The target is an HPt domain-containing protein from Maridesulfovibrio.

Target sequence: MLGESTYIVKIDPDLIDLAPVLMESLNQELDKMMLHIDDANFEKIEELAHSSRGAALTFGFDAYARKLRQLKKTSLDKDVLETIIIFKELRLLLDNVEFI

Starting nanobody, numbered sequentially like the target: DVQLVESGGGLVQPGGSLRLSCAASGRRFSLMDMGWFRQAPGKEREFVVAIDDDGSTNDAVSLEGRFTISRDNAKNTVYLQINSLRPEDTAVYYCASYLPDTDSISVDESSYNYWGQGTLVTVSS

A model of the two together, with the target as the first chain:
């Protein structure tokens, strides 16, 4: 799964002007989730993942949303190592977005 | 890396039942979509059934519900229950998996990254 350099997102033309705001919001929420791993606050990670997933689906970020679903599962299982791996995969997706 | 090992194949009578198992190794089993494919003699490999991490399934309609997939994440194992066996079900059955990047369960074998070596099911005519 790692190694894909470009994340193609087909965005609704009516939403394209909001894309920069969405990108900032998703990045900020990911940062918050990553901080909660230090305190093992998996409940908060799951809450933030749920909120981010709703926004991601609205804007057509289907792969990001699916990865957030996986994050909720590893958070529920309290699997620290897998949760950290998923944080890195989420960041990789956001860093490589290209809208079409 | 994920390794998949199928078992439970063999010779069965028409109308019988058989349960195949797929033992998976690897860290990410509970996150993966798991599927069964089969390849009958002289035919292309075809999708049978798949199951996602939450237990939702995607079944080949042409198989009339005779094939039921289940998973046991605690044992890293996937099962295929085959009922009402017919001679045309004779095939090598493959367990396969991938880490999904959408909520849809893929029926396309090219989406599946990991494959077992297969187990032969023979239905006597």
């Amino acid at each position: 799964m790692l190694g894909e350099s470009t994340y193609i997102v087909k965005i609704d033309p009516d939403l394209i002007d909001l894309a920069p705001v969405l990108m900032e919001s998703l990045n900020q929420e990911l940062d918050k989730m990553m901080l909660h791993i230090d305190d093992a606050n998996f409940e908060k990670i799951e809450e933030l993942a749920h909120s981010s997933r709703g926004a991601a689906l609205t804007f057509g970020f289907d792969a990001y949303a699916r990865k957030l679903r996986q994050l909720k599962k590893t958070s529920l299982d309290k699997d620290v190592l897998e949760t950290i791996i998923i944080f890195k995969e989420l960041r990789l997706l956001l860093d490589n977005v290209e809208f079409i | 890396d994920v390794q998949l090992v199928e078992s439970g194949g063999g010779l069965v009578q028409p109308g019988g039942s058989l349960r195949l198992s797929c033992a998976a190794s690897g860290r990410r089993f509970s996150l993966m979509d798991m599927g069964w494919f089969r390849q009958a003699p002289g035919k292309e490999r075809e999708f049978v059934v798949a199951i996602d991490d939450d237990g939702s399934t995607n079944d080949a309609v042409s198989l009339e519900g005779r094939f039921t997939i289940s998973r046991d994440n605690a044992k890293n194992t996937v099962y295929l229950q085959i009922n009402s066996l017919r001679p045309e079900d004779t095939a090598v059955y493959y367990c396969a998996s991938y880490l999904p990047d959408t909520d849809s369960i893929s029926v396309d074998e090219s989406s599946y990254n990991y494959w077992g070596q297969g187990t032969l099911v023979t239905v006597s005519s």

Every structure and every effect on binding described here comes from computation, not experiment.

## Trial 1

Problem: What verdict would you give Arg28Val with Ser30Leu for predicted binding?

Solution: Very unfavourable; predicted binding drops sharply. In the nanobody's CDR1, Arg28 forms salt bridges with target Glu82 and Glu89, while Ser30 only grazes target Lys73 and Asp77. The variant cannot be placed reliably. Losing a positive charge beside those glutamates is a plausible cause, though leucine may contribute. The starting design remains the incumbent, the best so far.

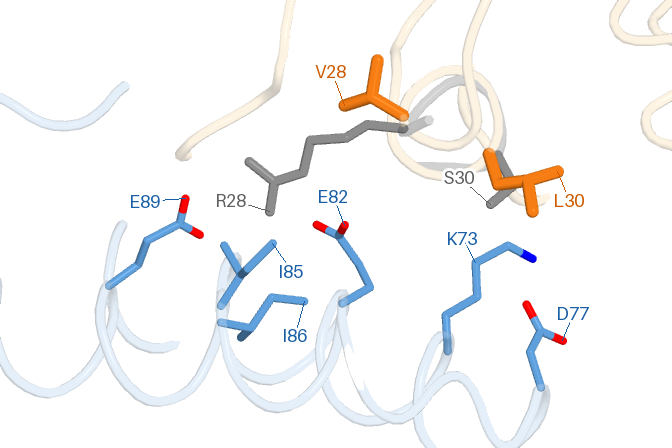
Arg28Val and Ser30Leu laid onto the earlier pose near target Asp77, Glu82 and Glu89, with old side chains gray, new ones orange and target residues blue. Each close-up shows one of several predicted models, with close polar atoms joined by dashes; the text follows the consensus of the predictions, so the two can differ.

## Trial 2

Problem: True or false: Asp52Ile with Asp101Glu would cost the binder some predicted binding.

Solution: True, and the predicted loss is large. Asp52 in CDR2 pairs with target Arg69, and Asp101 in CDR3 brushes target Asp62, Ala63 and Arg66. No convincing complex emerges. Bulky, nonpolar isoleucine may suit this charged spot poorly, but the mutations cannot be separated.

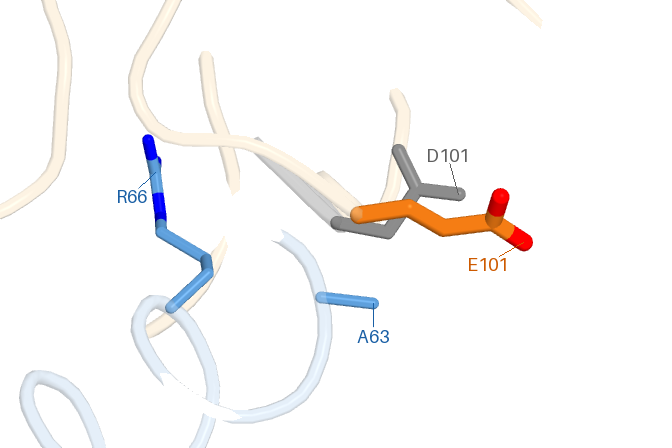
Asp101Glu with target Ala63 and Arg66.

## Trial 3

Problem: Determine whether the Asp52Asn, Thr102Ser variant retains, exceeds or falls short of the incumbent's predicted binding.

Solution: It retains it, so the incumbent stays. Asn52 gives up the salt bridge to target Arg69, while Ser102 gains a backbone hydrogen bond to target Arg66, which threonine hardly touched. Nearby, the backbones of binder Asp101 and target Ala63 pair up, and some other contacts lapse. The charge at 52 seems dispensable, unless these gains mask its loss.

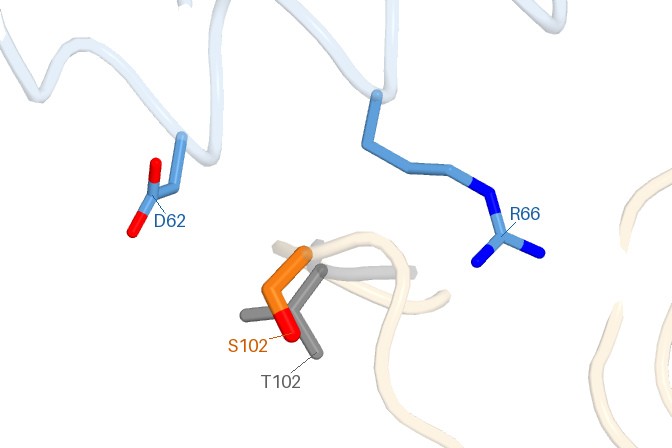
Thr102Ser with target Asp62 and Arg66.

## Trial 4

Problem: Is the modelled interaction likely to be reinforced by Ser30Arg with Asp103Gly?

Solution: No, it is likely undermined. Arg30 reaches target Asp77 and Asp79, forming salt bridges that serine cannot. Glycine, however, erases the bridges from CDR3's Asp103 to target Arg53, Arg66 and Arg69. That loss probably outweighs the gain, and the pair is dropped.

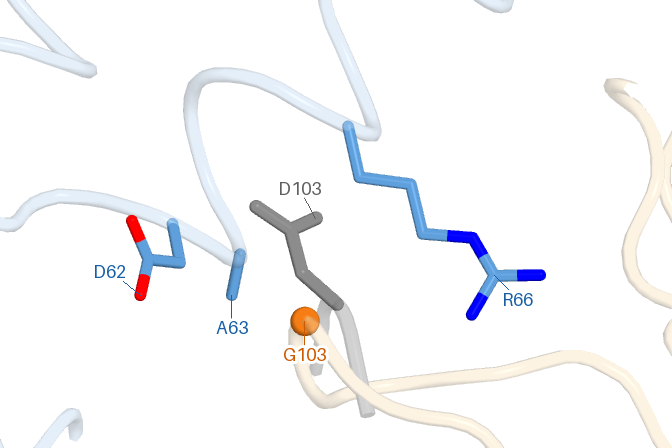
Asp103Gly near target Asp62, Ala63 and Arg66, with the old binder laid onto the new pose.

## Trial 5

Problem: How would you judge Leu31Gln with Asp103Phe for predicted binding?

Solution: Very unfavourable; predicted binding falls steeply. Leu31 in CDR1 nestles against target Gln70, Lys73, Thr74 and Glu82. Glutamine makes that side chain polar, and phenylalanine takes away the charge facing the target's arginines. Either could explain why no dependable pose is found.

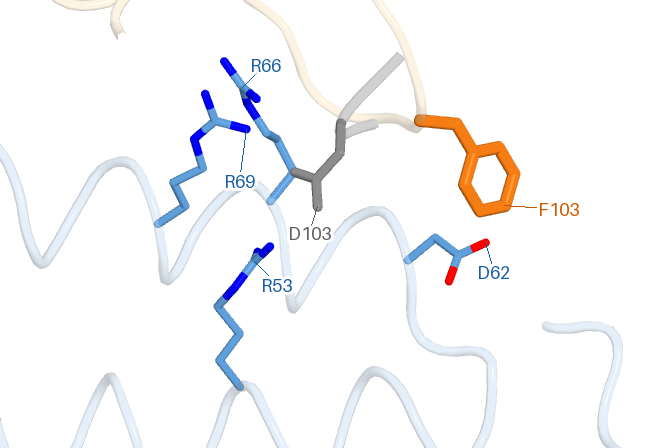
Asp103Phe laid onto the earlier pose among target Arg53, Arg66 and Arg69.

## Trial 6

Problem: True or false: Arg28Gln with Pro100Thr would weaken predicted binding.

Solution: True, severely, and the variant's position on the target becomes uncertain. Neutral glutamine cannot replace Arg28's salt bridges to target Glu82 and Glu89. Pro100 rests on target Arg66, with a backbone hydrogen bond to target Gln70, and replacing its ring may also loosen CDR3.

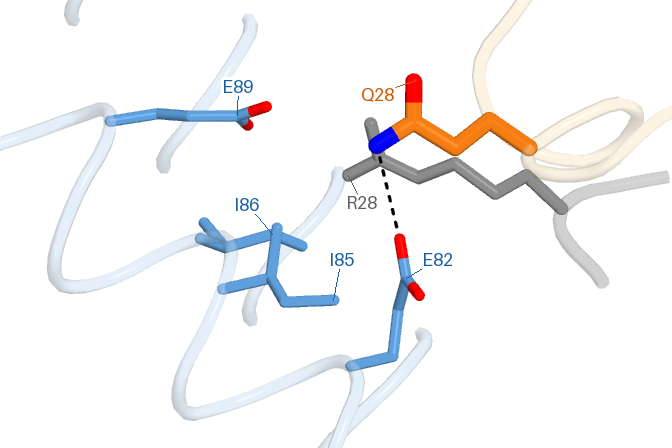
Arg28Gln with target Glu82, Ile85, Ile86 and Glu89.

## Trial 7

Problem: Does the Asp54Gln, Asp101Asn variant retain, exceed or fall short of the incumbent's predicted binding?

Solution: It retains it, without displacing the incumbent. Gln54 in CDR2 lies against target Arg69 where aspartate made a salt bridge, and Asn101 stays as lightly engaged as its predecessor. Neither negative charge appears essential, perhaps because other binder aspartates still serve the target's arginines.

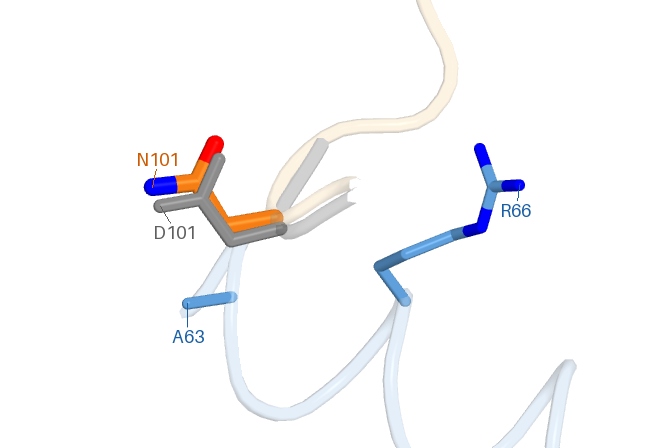
Asp101Asn with target Ala63 and Arg66.

## Trial 8

Problem: Are Arg28His and Ser30Leu likely to reinforce the modelled interaction?

Solution: No, they likely undermine it badly, leaving no trustworthy pose. Histidine is shorter than arginine and mostly neutral, a poor substitute opposite target Glu82 and Glu89. Every replacement of Arg28 so far accompanies a large loss, although Leu30, shared with trial 1, remains a suspect too.

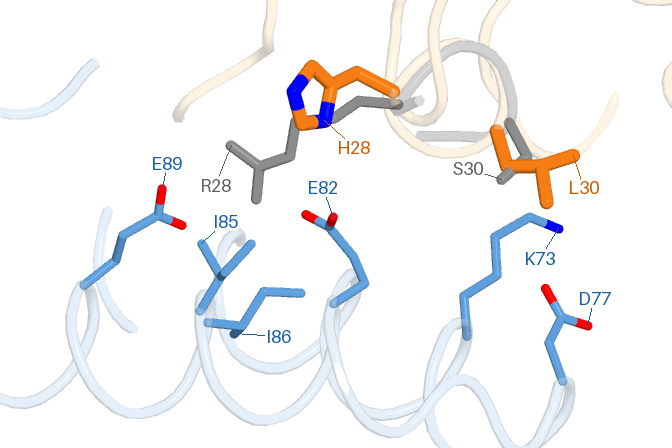
Arg28His and Ser30Leu laid onto the earlier pose near target Asp77, Glu82 and Glu89.

## Trial 9

Problem: What is your verdict on Asp52Tyr with Thr102Asp for predicted binding?

Solution: Strongly unfavourable; predicted binding plunges and the complex is not modelled with confidence. Asp52's salt bridge to target Arg69 seemed expendable with asparagine, so tyrosine's bulk is a likelier problem than the missing charge. The new charge at 102, where threonine skims target Arg66, could also matter.

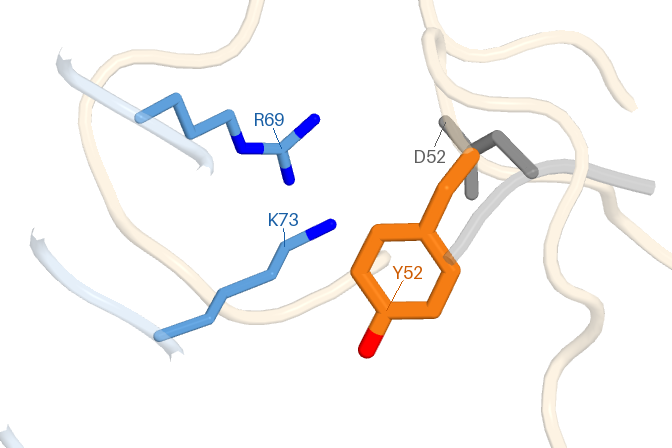
Asp52Tyr with target Arg69 and Lys73.

## Trial 10

Problem: True or false: Ser30Ile with Asp53Ser would cost predicted binding.

Solution: True; much of it is lost, and no reliable pose remains. The binder's Asp53 in CDR2 bridges target Arg66 and Arg69 and leans on target Lys73. Serine offers no charge to this basic patch, while isoleucine puts a hydrophobic group near target Asp77. Both are plausible liabilities.

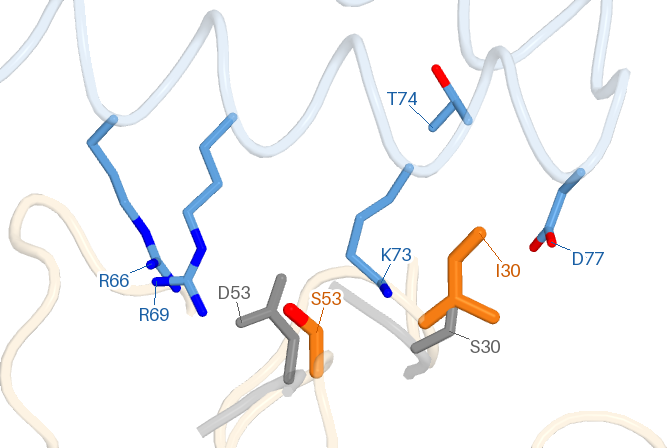
Asp53Ser and Ser30Ile with target Arg66, Arg69, Lys73 and Asp77.

## Trial 11

Problem: Determine how the Arg28Ile, Asp103Tyr variant compares with the incumbent in predicted binding.

Solution: It falls far short and cannot be positioned with confidence. Arg28's partners are the target's Glu82 and Glu89, and Asp103's are its Arg53, Arg66 and Arg69. Neutralising both residues probably removes anchors from the acidic and basic patches at once.

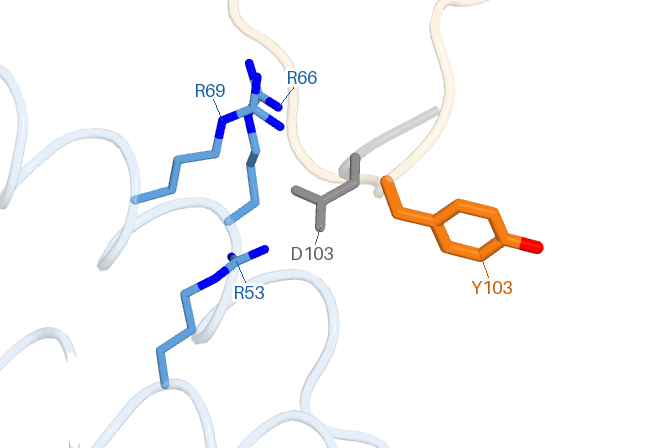
Asp103Tyr laid onto the earlier pose among target Arg53, Arg66 and Arg69.

## Trial 12

Problem: Is the modelled interaction likely to be reinforced by Leu99Asn?

Solution: Yes, likely reinforced, and this variant becomes the incumbent. Leu99 in CDR3 only brushes target Lys67 and Gln70, and asparagine makes no lasting contact. Target Gln70's hydrogen bond shifts from the backbone of binder Pro100 to that of Leu31, and binder Asp103 loses its bridge to target Arg66. These contacts do not explain the gain; an effect on loop shape is possible.

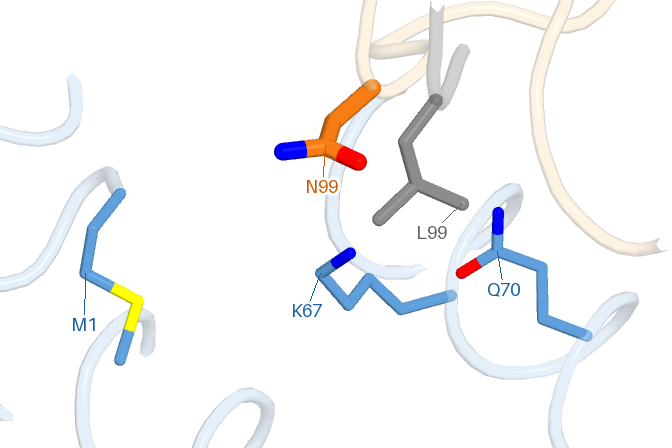
Leu99Asn with target Lys67 and Gln70.

## Trial 13

Problem: What verdict would you give Ser30Ala with Pro100Ile for predicted binding?

Solution: Very unfavourable; predicted binding goes far down. Ala30, like serine, just grazes target Lys73. Ile100 keeps proline's contact with target Arg66 and adds a backbone hydrogen bond to target Lys67. Yet binder Asp103 loses target Arg53 and Arg69 and ends up near the like-charged target Asp62. Proline may therefore hold CDR3 in the shape that aims Asp103.

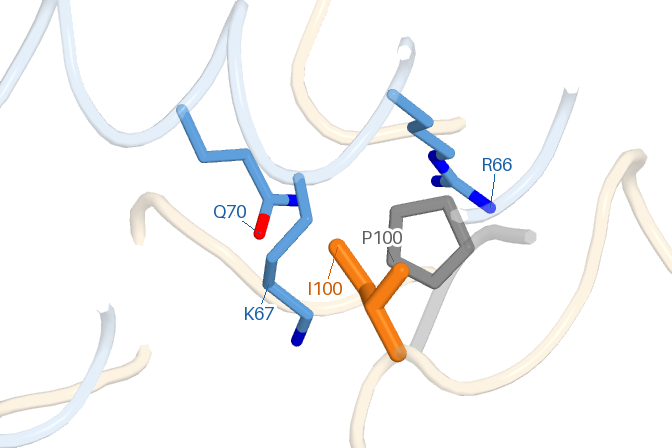
Pro100Ile with target Arg66, Lys67 and Gln70.

## Trial 14

Problem: True or false: Ser30Arg with Asp54Glu would cost the binder some predicted binding.

Solution: False; it gains predicted binding, and both mutations join the incumbent. Arg30 replaces serine's faint contact with salt bridges to target Asp77 and Asp79, this time with binder Asp103 intact. Glu54 keeps the bridge to target Arg69 and packs against it, but gives up the incumbent's bridge to target Lys73. Arginine looks the likelier contributor, though this pair cannot establish that.

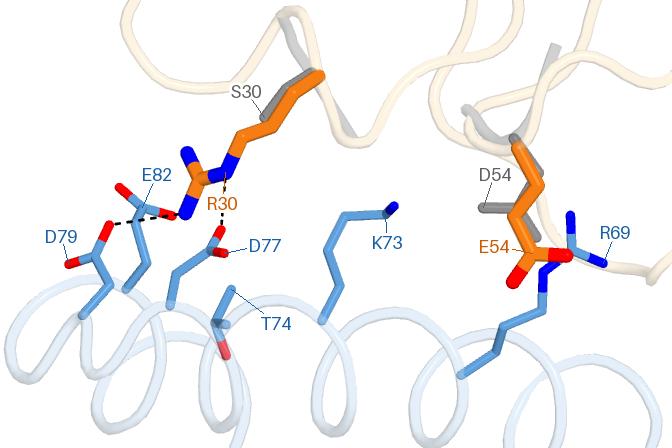
Ser30Arg and Asp54Glu with target Arg69, Lys73, Asp77 and Asp79.

## Trial 15

Problem: Does the Arg27Glu variant retain, exceed or fall short of the incumbent's predicted binding?

Solution: It falls far short. Arg27 in CDR1 bridges target Asp79 and Glu82 and lies along target Leu81, whereas glutamate keeps no stable contact. Binder Leu31 also slips off target Lys73. This lone mutation suggests that the acidic patch needs a positive partner here.

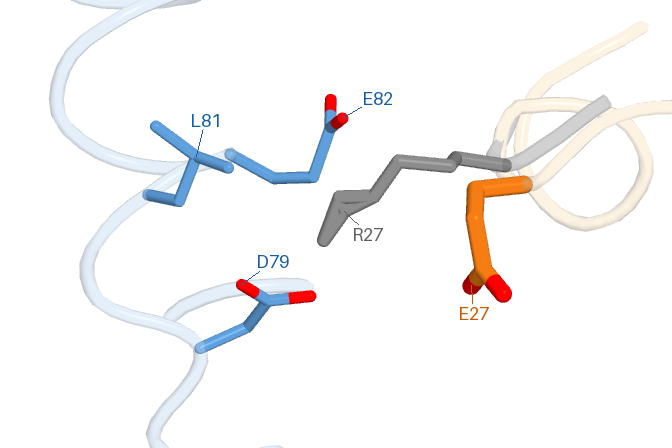
Arg27Glu with target Asp79, Leu81 and Glu82.

## Trial 16

Problem: Is Asp52Glu with Asp101Tyr likely to reinforce the modelled interaction?

Solution: No, it likely undermines it heavily. Glu52 preserves the bridge to target Arg69, and Tyr101, replacing a lightly engaged aspartate, reaches target Glu89 and Leu93. But binder Asp53 and Pro100 lose target Arg66, and binder Asp103 loses target Arg53. The larger side chains seem to gain new contacts by displacing more valuable ones.

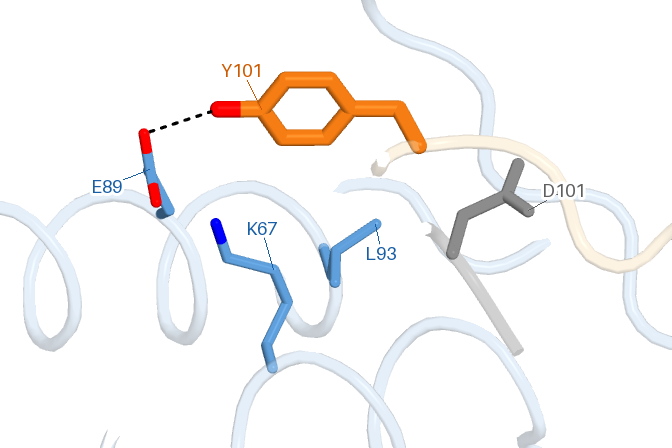
Asp101Tyr with target Lys67, Glu89 and Leu93, with the old binder laid onto the new pose.

## Trial 17

Problem: How would you judge Ser104Glu for predicted binding?

Solution: Neutral; predicted binding is flat and the incumbent stays. Ser104 in CDR3 scarcely meets target Arg66, and glutamate finds no steady partner. Binder Asn99 gains a hydrogen bond to target Gln70 without evident benefit. Position 104 appears peripheral.

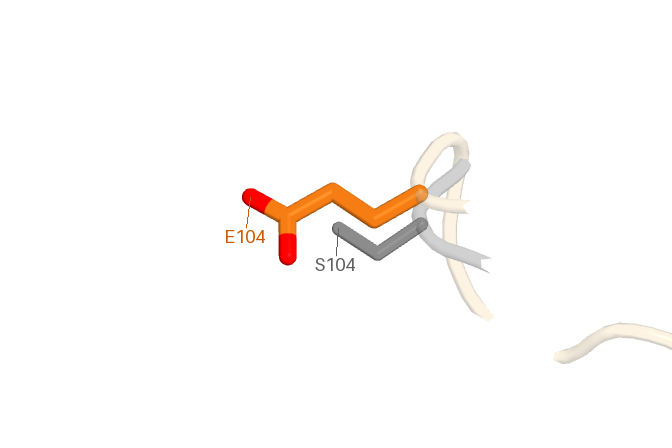
Ser104Glu, with no target residue close enough to be drawn.

## Trial 18

Problem: True or false: Arg30Asp would weaken predicted binding.

Solution: True, by a wide margin. The salt bridges to target Asp77 and Asp79 vanish, and Asp30 sits close to the like charge of target Asp77. Binder Asp53 also stops packing against target Lys73. Attraction apparently turns to repulsion, which supports a positive charge at 30.

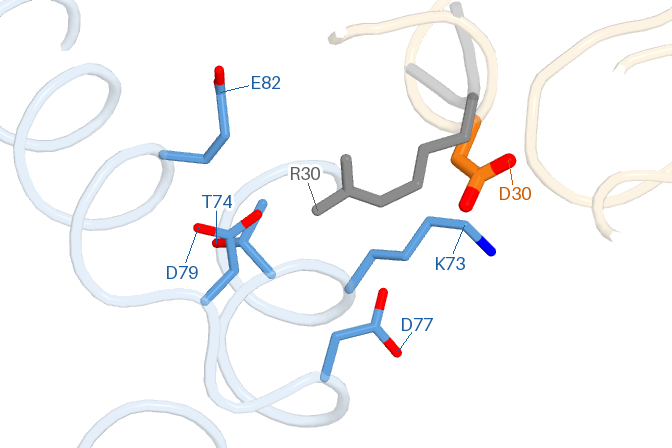
Arg30Asp with target Lys73, Asp77, Asp79 and Glu82.

## Trial 19

Problem: Determine whether the Thr102Ser, Ser104Glu variant retains, exceeds or falls short of the incumbent's predicted binding.

Solution: It exceeds it and becomes the incumbent. Ser102 keeps the backbone hydrogen bond to target Arg66 that threonine makes by this stage, and Glu104 again has no steady partner, so contacts leave the gain unexplained. Since Ser104Glu alone is neutral, the benefit presumably comes from Thr102Ser or from the combination.

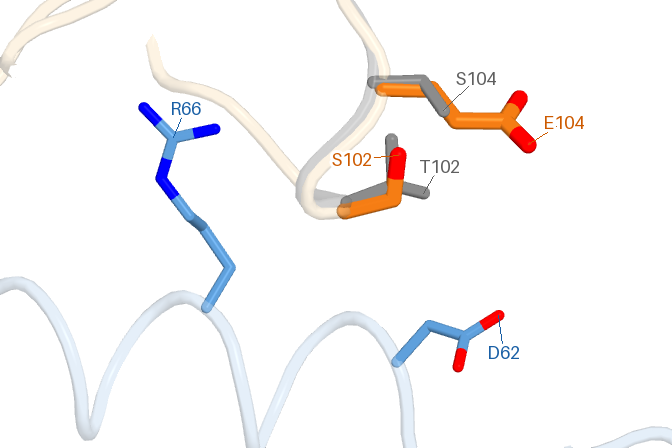
Thr102Ser and Ser104Glu with target Asp62 and Arg66.

## What the target wants

The best design overall carries Ser30Arg, Asp54Glu, Leu99Asn, Thr102Ser and Ser104Glu. Its interface is modelled confidently, and its predicted binding is far better than that of the starting nanobody.

Final sequence: DVQLVESGGGLVQPGGSLRLSCAASGRRFRLMDMGWFRQAPGKEREFVVAIDDEGSTNDAVSLEGRFTISRDNAKNTVYLQINSLRPEDTAVYYCASYNPDSDEISVDESSYNYWGQGTLVTVSS

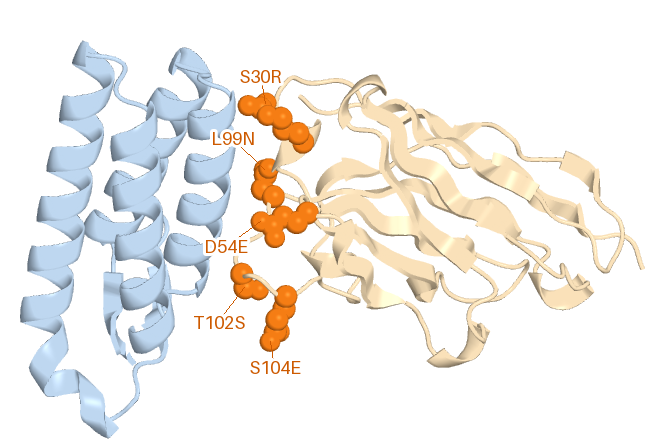
The final complex, with the target pale blue, the binder pale orange and side chains that differ from the start as orange spheres.

The predictions favour matching charges across a largely helical surface. The target's acidic patch of Asp77, Asp79, Glu82 and Glu89 suits arginines at binder positions 27, 28 and 30. Beside them, binder Leu31 supplies nonpolar packing against target Gln70, Lys73, Thr74 and Glu82.

The target's basic patch of Arg53, Arg66 and Arg69 suits acidic partners, especially binder Asp103 and probably Asp53, supported by Asp52, Glu54 and the never-mutated Asp33. Positions 52 and 54 appear to tolerate similarly sized amides. In CDR3, the predictions favour proline at 100, asparagine at 99 and serine at 102 alongside glutamate at 104, possibly for reasons of loop shape.

They disfavour negative charge at 27 or 30 most clearly, since those reversals are tested alone. On the weaker evidence of paired mutations, they also argue against neutralising 28, 53 or 103, replacing Leu31 or Pro100, placing hydrophobic residues at 30, and enlarging 52 or 101.